# Fitting a minibinder to the DH domain of Rho guanine nucleotide exchange factor 11

The surface this binder covers has a partly nonpolar helical center, bordered by glutamates on one side and an arginine-bearing loop on another. It belongs to the DH domain of human Rho guanine nucleotide exchange factor 11, and the 63-residue minibinder meets it mainly through its second and third helices.

Target sequence: DRQEVINELFVTEASHLRTLRVLDLIFYQRMKKENLMPREELARLFPNLPELIEIHNSWCEAMKKLREEGPIIKEISDLMLARFDGPAREELQQVAAQFCSYQSIALELIKTKQRKESRFQLFMQEAESHPQCRRLQLRDLIISEMQRLTKYPLLLESIIKHTEGGTSEHEKLCRARDQCREILKYVNEA

Starting binder: GFEELERRILKWVKERYGKHPLYDQIVKEAEQYLDGQQEMFGDSVSDEEFFRQAKRFLRKEFD

The two are predicted to dock like this:
Amino acid sequence: DRQEVINELFVTEASHLRTLRVLDLIFYQRMKKENLMPREELARLFPNLPELIEIHNSWCEAMKKLREEGPIIKEISDLMLARFDGPAREELQQVAAQFCSYQSIALELIKTKQRKESRFQLFMQEAESHPQCRRLQLRDLIISEMQRLTKYPLLLESIIKHTEGGTSEHEKLCRARDQCREILKYVNEA
Amino acid sequence: GFEELERRILKWVKERYGKHPLYDQIVKEAEQYLDGQQEMFGDSVSDEEFFRQAKRFLRKEFD
């Protein structure tokens, strides 16, 4: 039903934020501290990770605030438009495009260093065994932003299916879904 | 606490999906969902509601 899909959206957004924080704390900050690679290469693995985390964190905080108002959320469309429409859309679109555009370069750099550099191999073996990684590898964490973006229109479509047509809520949700599709198109083409 | 609830849910995952060709992926998805569920709902829901929400998500995704 509608509330179950909303709960799923909130839970999976929190899960995504957590994976970005694992990427930051277990990999980026430690690689930087241990001087595993030149600064230029580090920037290609983690181009604008702090900005990306803040976008998802801010939205998760808004979700938690709305959830605290009660167990049934009657109107969620303004929360969606606050993330996907207007200046917020432009911010997400630019930050996600920058991060995702380096994805192929990052994955190839990881592969090369894993093959050639024993110090990097030892770091990765230790870092990827950390309990917080939950069986995920660095490559899984790097691709997670693009994967998350593909889920937003699907989740919105499911909420729309359970929302009464002809209402302002329904119209705003459709707009938010359309914005998510445009964001995804932009990020794919960047 | 959360660790015990996680063990209960992963036991259920093994019982329901243990022979599923994507079992390893289902465990990964379950662990990720549970971490998000704890973060978003934590103390605000009972253990039984927590368990119900997790099972519903997994059934929708993998049944």

All structures and outcomes here are computed predictions, with no affinity measurements behind them. Each mutant is made from, and compared with, the best design so far, called the template.

## The arginine loop and the binder's first helix

What happens when E31L replaces an acid in the binder's second helix with leucine?

Prediction: The edit is expected to help, and the mutant becomes the template. Leu31 gives up the glutamate's salt bridge to target Arg135 but still rests against Arg134. Binder Lys28 gains contact with target Leu136 and a salt bridge to Asp140. Leucine may suit the nonpolar stem of an arginine, though the gain could also come through Lys28.

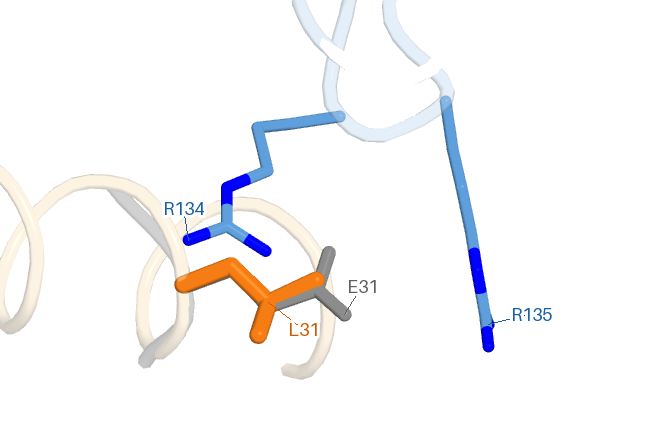
E31L beside target Arg134 and Arg135, with the old side chain in gray, the new one in orange and target residues in blue. In every panel, a dashed line is a polar contact in that particular model; only those that persist from model to model count as bonds in the text.

Does reversing a charge in the first helix, E15K, matter?

Prediction: The score is about the same, so the template stays. Neither side chain touches the target steadily. Elsewhere, binder Glu6 and Arg52 lose salt bridges, while Glu39 gains one to target Arg21.

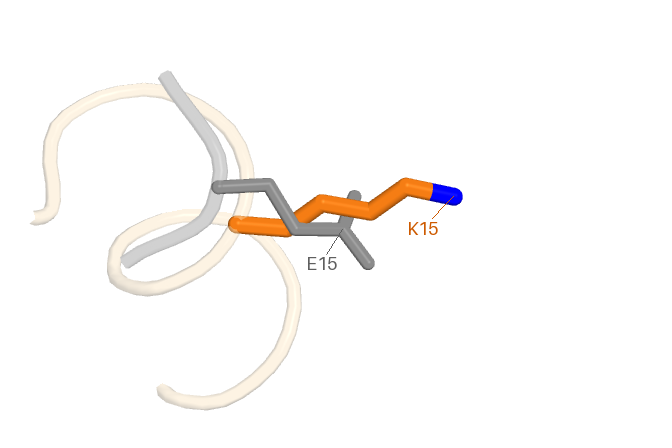
E15K, with no target residue near enough to draw.

## Along the second helix

How does V27D/K28E/Y33F fare, adding two acids and removing a hydroxyl?

Prediction: It is expected neither to help nor to hurt, and is set aside. Binder Asp27 replaces valine's packing against target Arg135 with a salt bridge. Binder Glu28 keeps target Leu136 but loses Arg135 and Asp140, so gains and losses may cancel. Binder Phe33 covers target Val11 and Thr12 as tyrosine does.

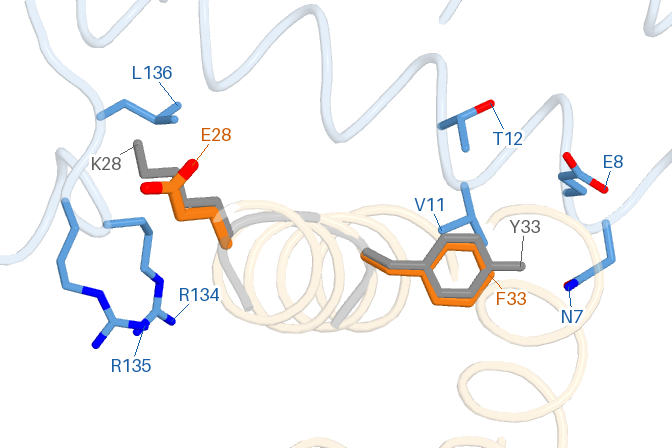
Y33F and K28E with target Val11, Thr12, Arg135 and Leu136.

What about L31Q/E39W/M40Y, which introduces an amide and two aromatic side chains?

Prediction: This mutant is inferior by the score and is dropped. Binder Gln31 adds a hydrogen bond to target Arg135. Binder Trp39 reaches target Cys60 but forfeits the Lys64 salt bridge. Binder Tyr40 picks up target Val11 while losing Ala14, Lys64 and the backbone hydrogen bond to Arg67. Two adjacent bulky residues may fit poorly, but no single edit can be blamed.

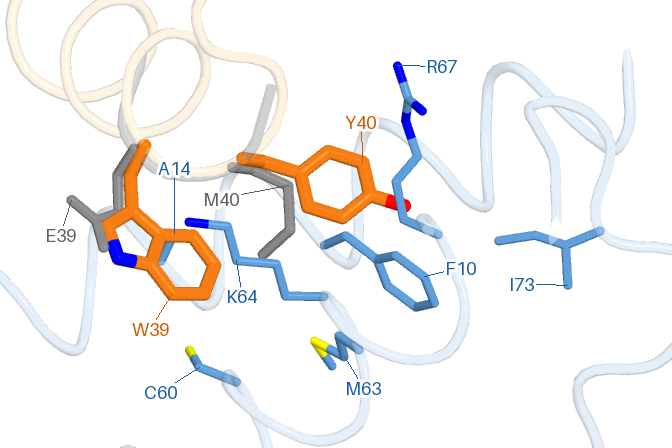
M40Y and E39W among target Phe10, Ala14, Cys60, Lys64 and Arg67.

What follows from F2E/Y33M/D35W, spanning the first two helices?

Prediction: It is predicted to destabilize the complex greatly, and the template stands. Binder Trp35 spreads over target Arg18, Val22, Gln132 and Arg134, but cannot reproduce aspartate's salt bridges to the two arginines. Binder Met33 loses target Thr12, and binder Glu2 pairs with target Arg134 as Glu6 lets go of it. Removing the acid between two positive charges is a plausible cause, although it is not tested alone.

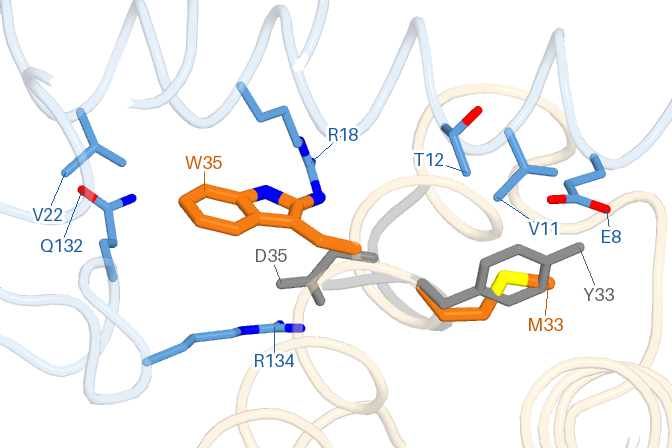
D35W and Y33M with target Val11, Thr12, Arg18, Val22 and Arg134.

How does D35E/M40I/F57Y compare, with each replacement resembling the original?

Prediction: It scores about level and is not kept. Binder Glu35 preserves the salt bridges to target Arg18 and Arg134. Binder Ile40 touches target Phe10, Val11 and Ala14 but no longer reaches Lys64 or Arg67. In the third helix, Tyr57 retains phenylalanine's contacts with target Glu8 and Thr12.

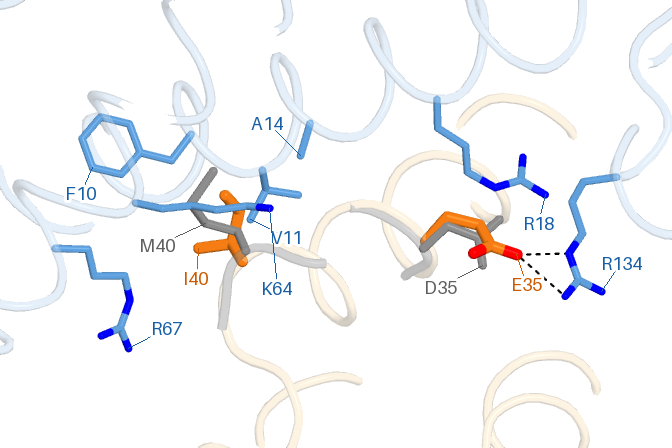
M40I and D35E with target Phe10, Val11, Ala14, Arg18 and Arg134.

What does Y33F do alone?

Prediction: Modelled stability hardly moves, and the template is unchanged. Either ring lies against target Val11 and Thr12, which suggests that the hydroxyl contributes little.

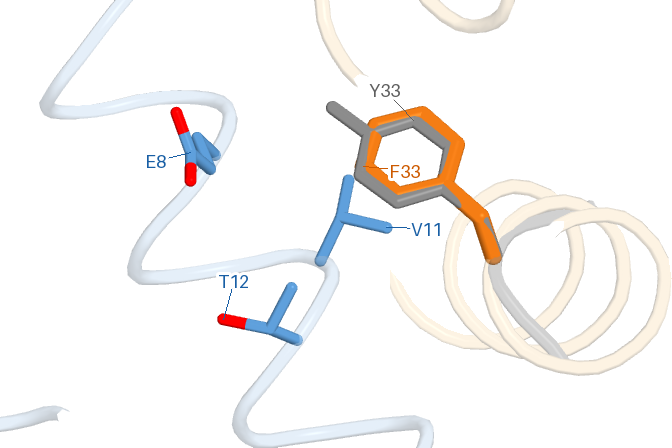
Y33F next to target Glu8, Val11 and Thr12.

What if Q32N shortens the neighboring amide?

Prediction: No appreciable effect is expected, so glutamine stays. Binder Asn32 loses target Leu136 but keeps the backbone hydrogen bond to Ser15, which also gains one from binder Gly36. Such a bond plausibly depends little on side-chain length.

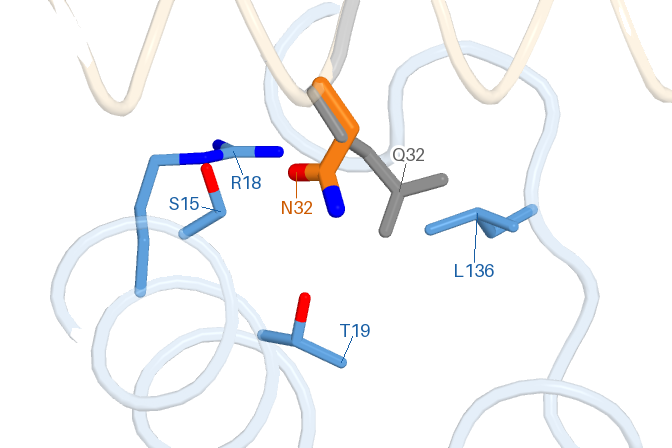
Q32N near target Ser15, Arg18, Thr19 and Leu136.

How does exchanging an acid for a ring, E39Y, play out?

Prediction: It is neither superior nor inferior by the score, and is left behind. Binder Tyr39 trades the salt bridge to target Lys64 for contact with Cys60 and a hydrogen bond to target Glu61, while still touching Ala14 and Lys64. That charge pair therefore seems replaceable.

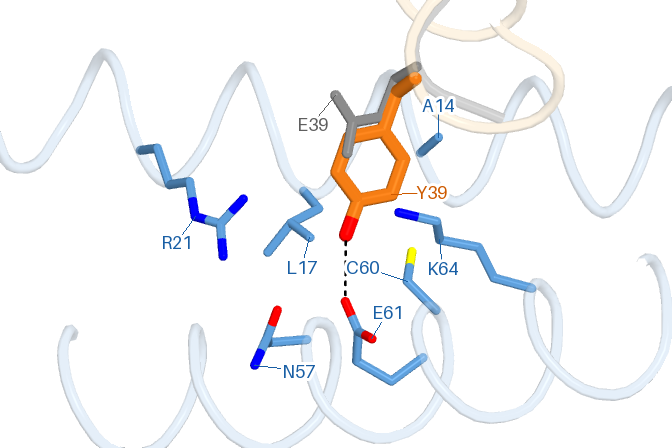
E39Y with target Ala14, Cys60, Glu61 and Lys64.

And K28L, which removes a charge facing the target's loop?

Prediction: The complex is predicted to be about as stable, and lysine remains. Binder Leu28 lies along target Arg134, Arg135 and Leu136 without the salt bridge to Asp140. Broader packing may offset the lost pairing.

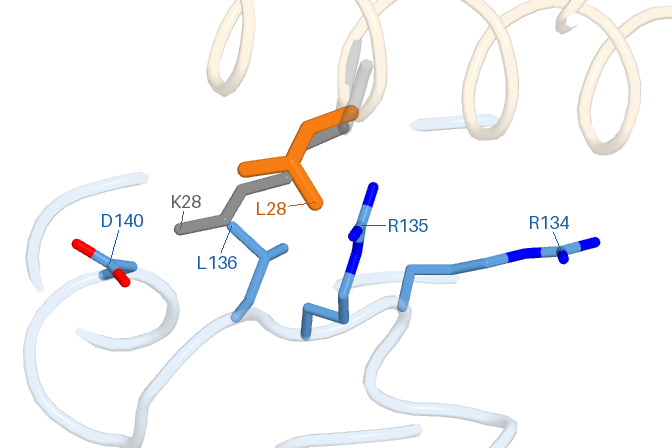
K28L against target Arg134, Arg135, Leu136 and Asp140.

## The helical center and its borders

What comes of combining Y33F/E39D/F57Y?

Prediction: The mutant is slightly superior by the score and becomes the template. Binder Phe33 and Tyr57 keep their predecessors' contacts around target Thr12. The shorter Asp39 moves its salt bridge from target Lys64 to Arg18 and forms a backbone hydrogen bond with Lys64. Because Y33F is neutral alone and F57Y appears in a neutral mutant, E39D is a tempting explanation, but the gain can only be assigned to the trio.

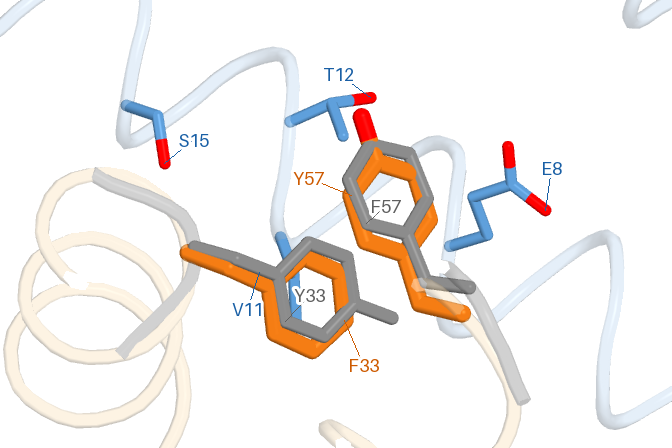
Y33F and F57Y over target Glu8, Val11, Thr12 and Ser15.

Where does L31Y/Q32T/M40E lead, with all three edits in the second helix?

Prediction: It is expected to hurt substantially and is discarded. Binder Tyr31 still meets target Arg134, while Thr32 keeps its bond to target Ser15 but loses Leu136. Binder Glu40 gains a salt bridge to target Arg67 yet abandons Ala14, Met63 and Lys64. A charge probably sits badly in this largely nonpolar patch, though the other edits may contribute.

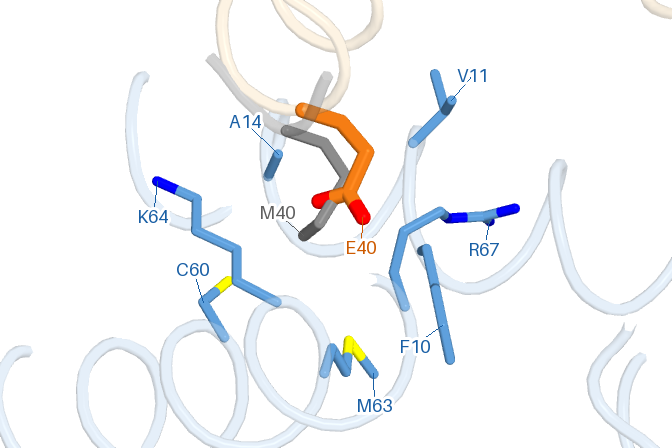
M40E amid target Phe10, Ala14, Met63, Lys64 and Arg67.

Does a larger side chain, Q37Y, change things?

Prediction: The score is essentially unchanged, and the edit is not adopted. Like glutamine, binder Tyr37 touches only target Val11, so the ring finds no new partner.

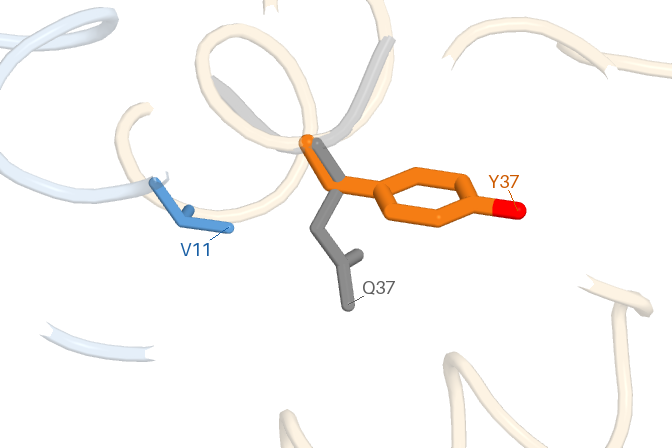
Q37Y beside target Val11.

What about Q37A/F50K/K55R, shrinking that side chain and altering the third helix?

Prediction: It is predicted to stabilize the complex, and all three edits enter the template. Binder Ala37 still touches target Val11, while binder positions 50 and 55 have no steady target contact before or after. Elsewhere, binder Met40 gains contact with target Arg67, binder Gln53 meets target Asn7, and binder Arg56 pairs with target Glu8, although Asp39 loses its bridge to target Arg18. The helices may settle differently, but the edited residues' own contacts do not explain the gain.

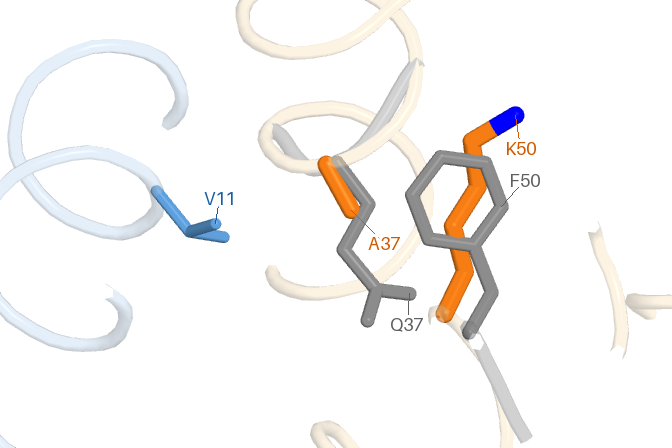
Q37A and F50K, with target Val11.

What does D35E do by itself?

Prediction: It is expected to make little difference, so aspartate stays. Binder Glu35 bridges to target Arg18 and Arg134 and adds packing against the latter. Charge seems to matter more than length here.

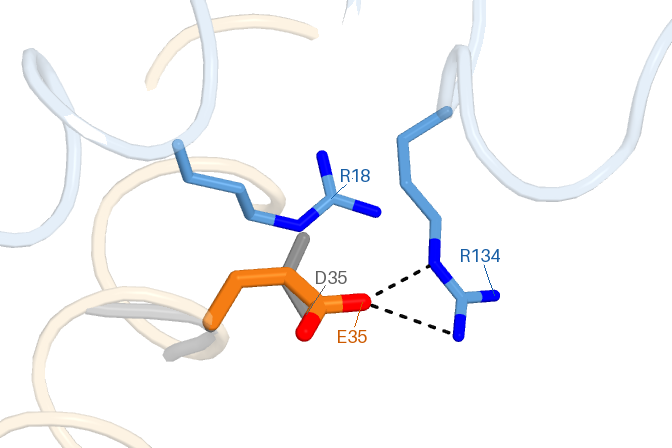
D35E with target Arg18 and Arg134.

How does that edit fare alongside two rings, in K28Y/D35E/M40F?

Prediction: The mutant roughly ties with the template and does not replace it. Binder Tyr28 exchanges target Arg135 for Arg134 and a hydrogen bond to Thr19, while Glu35 keeps both salt bridges. Binder Phe40 holds target Phe10, Met63 and Lys64 but loses Ala14, Cys60 and Arg67. Its nonpolar ring may be an adequate substitute in this combination.

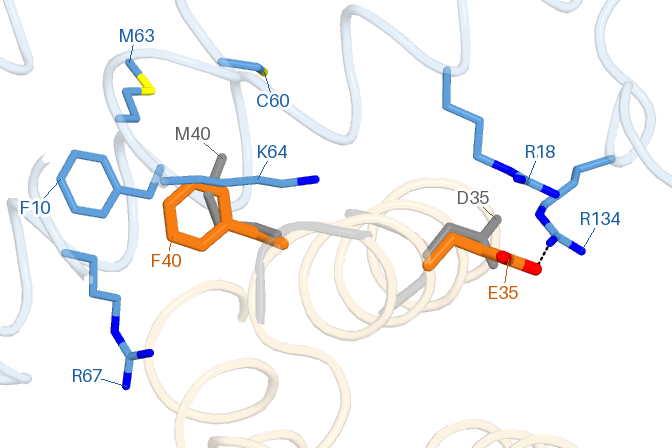
M40F and D35E with target Phe10, Arg18, Met63, Lys64 and Arg134.

## The whole interface

The best design carries E31L/Y33F/Q37A/E39D/F50K/K55R/F57Y. It is far superior to the start by the score, and its interface is modelled with confidence.

Final binder: GFEELERRILKWVKERYGKHPLYDQIVKEALQFLDGAQDMFGDSVSDEEKFRQARRYLRKEFD

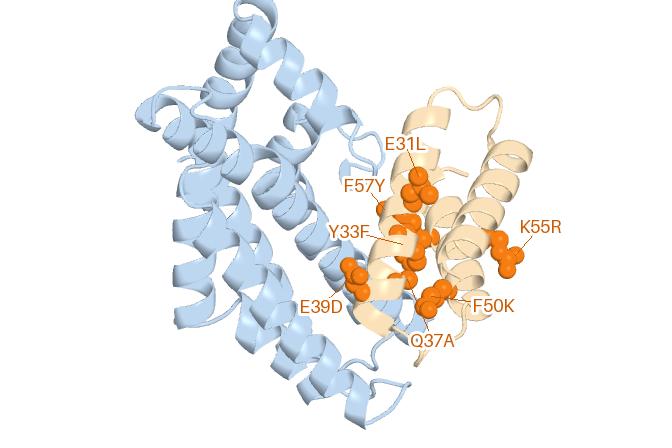
The final complex, with the target in pale blue, the binder in pale orange and side chains that differ from the start as orange spheres.

At the center, the predictions favor nonpolar binder side chains: a ring at 33 over target Val11 and Thr12, Phe41 against target Val11, and Met40 in the patch around target Phe10, Ala14 and Met63. Isoleucine and phenylalanine are tolerated at 40 in combinations, and alanine suffices at 37. Beside the loop, they prefer leucine to glutamate at binder position 31, the only improvement traced to a single edit.

At the borders, the favored designs keep complementary charges. An acid at binder position 35 joins target Arg18 and Arg134, while binder Arg52, Arg56 and Lys60, never edited, face target Glu4 and Glu8. Binder positions 28 and 39 are more permissive. The predictions argue against tryptophan at 35, an acid at 40, and bulky rings at both 39 and 40, although each warning rests on a mutant with several edits.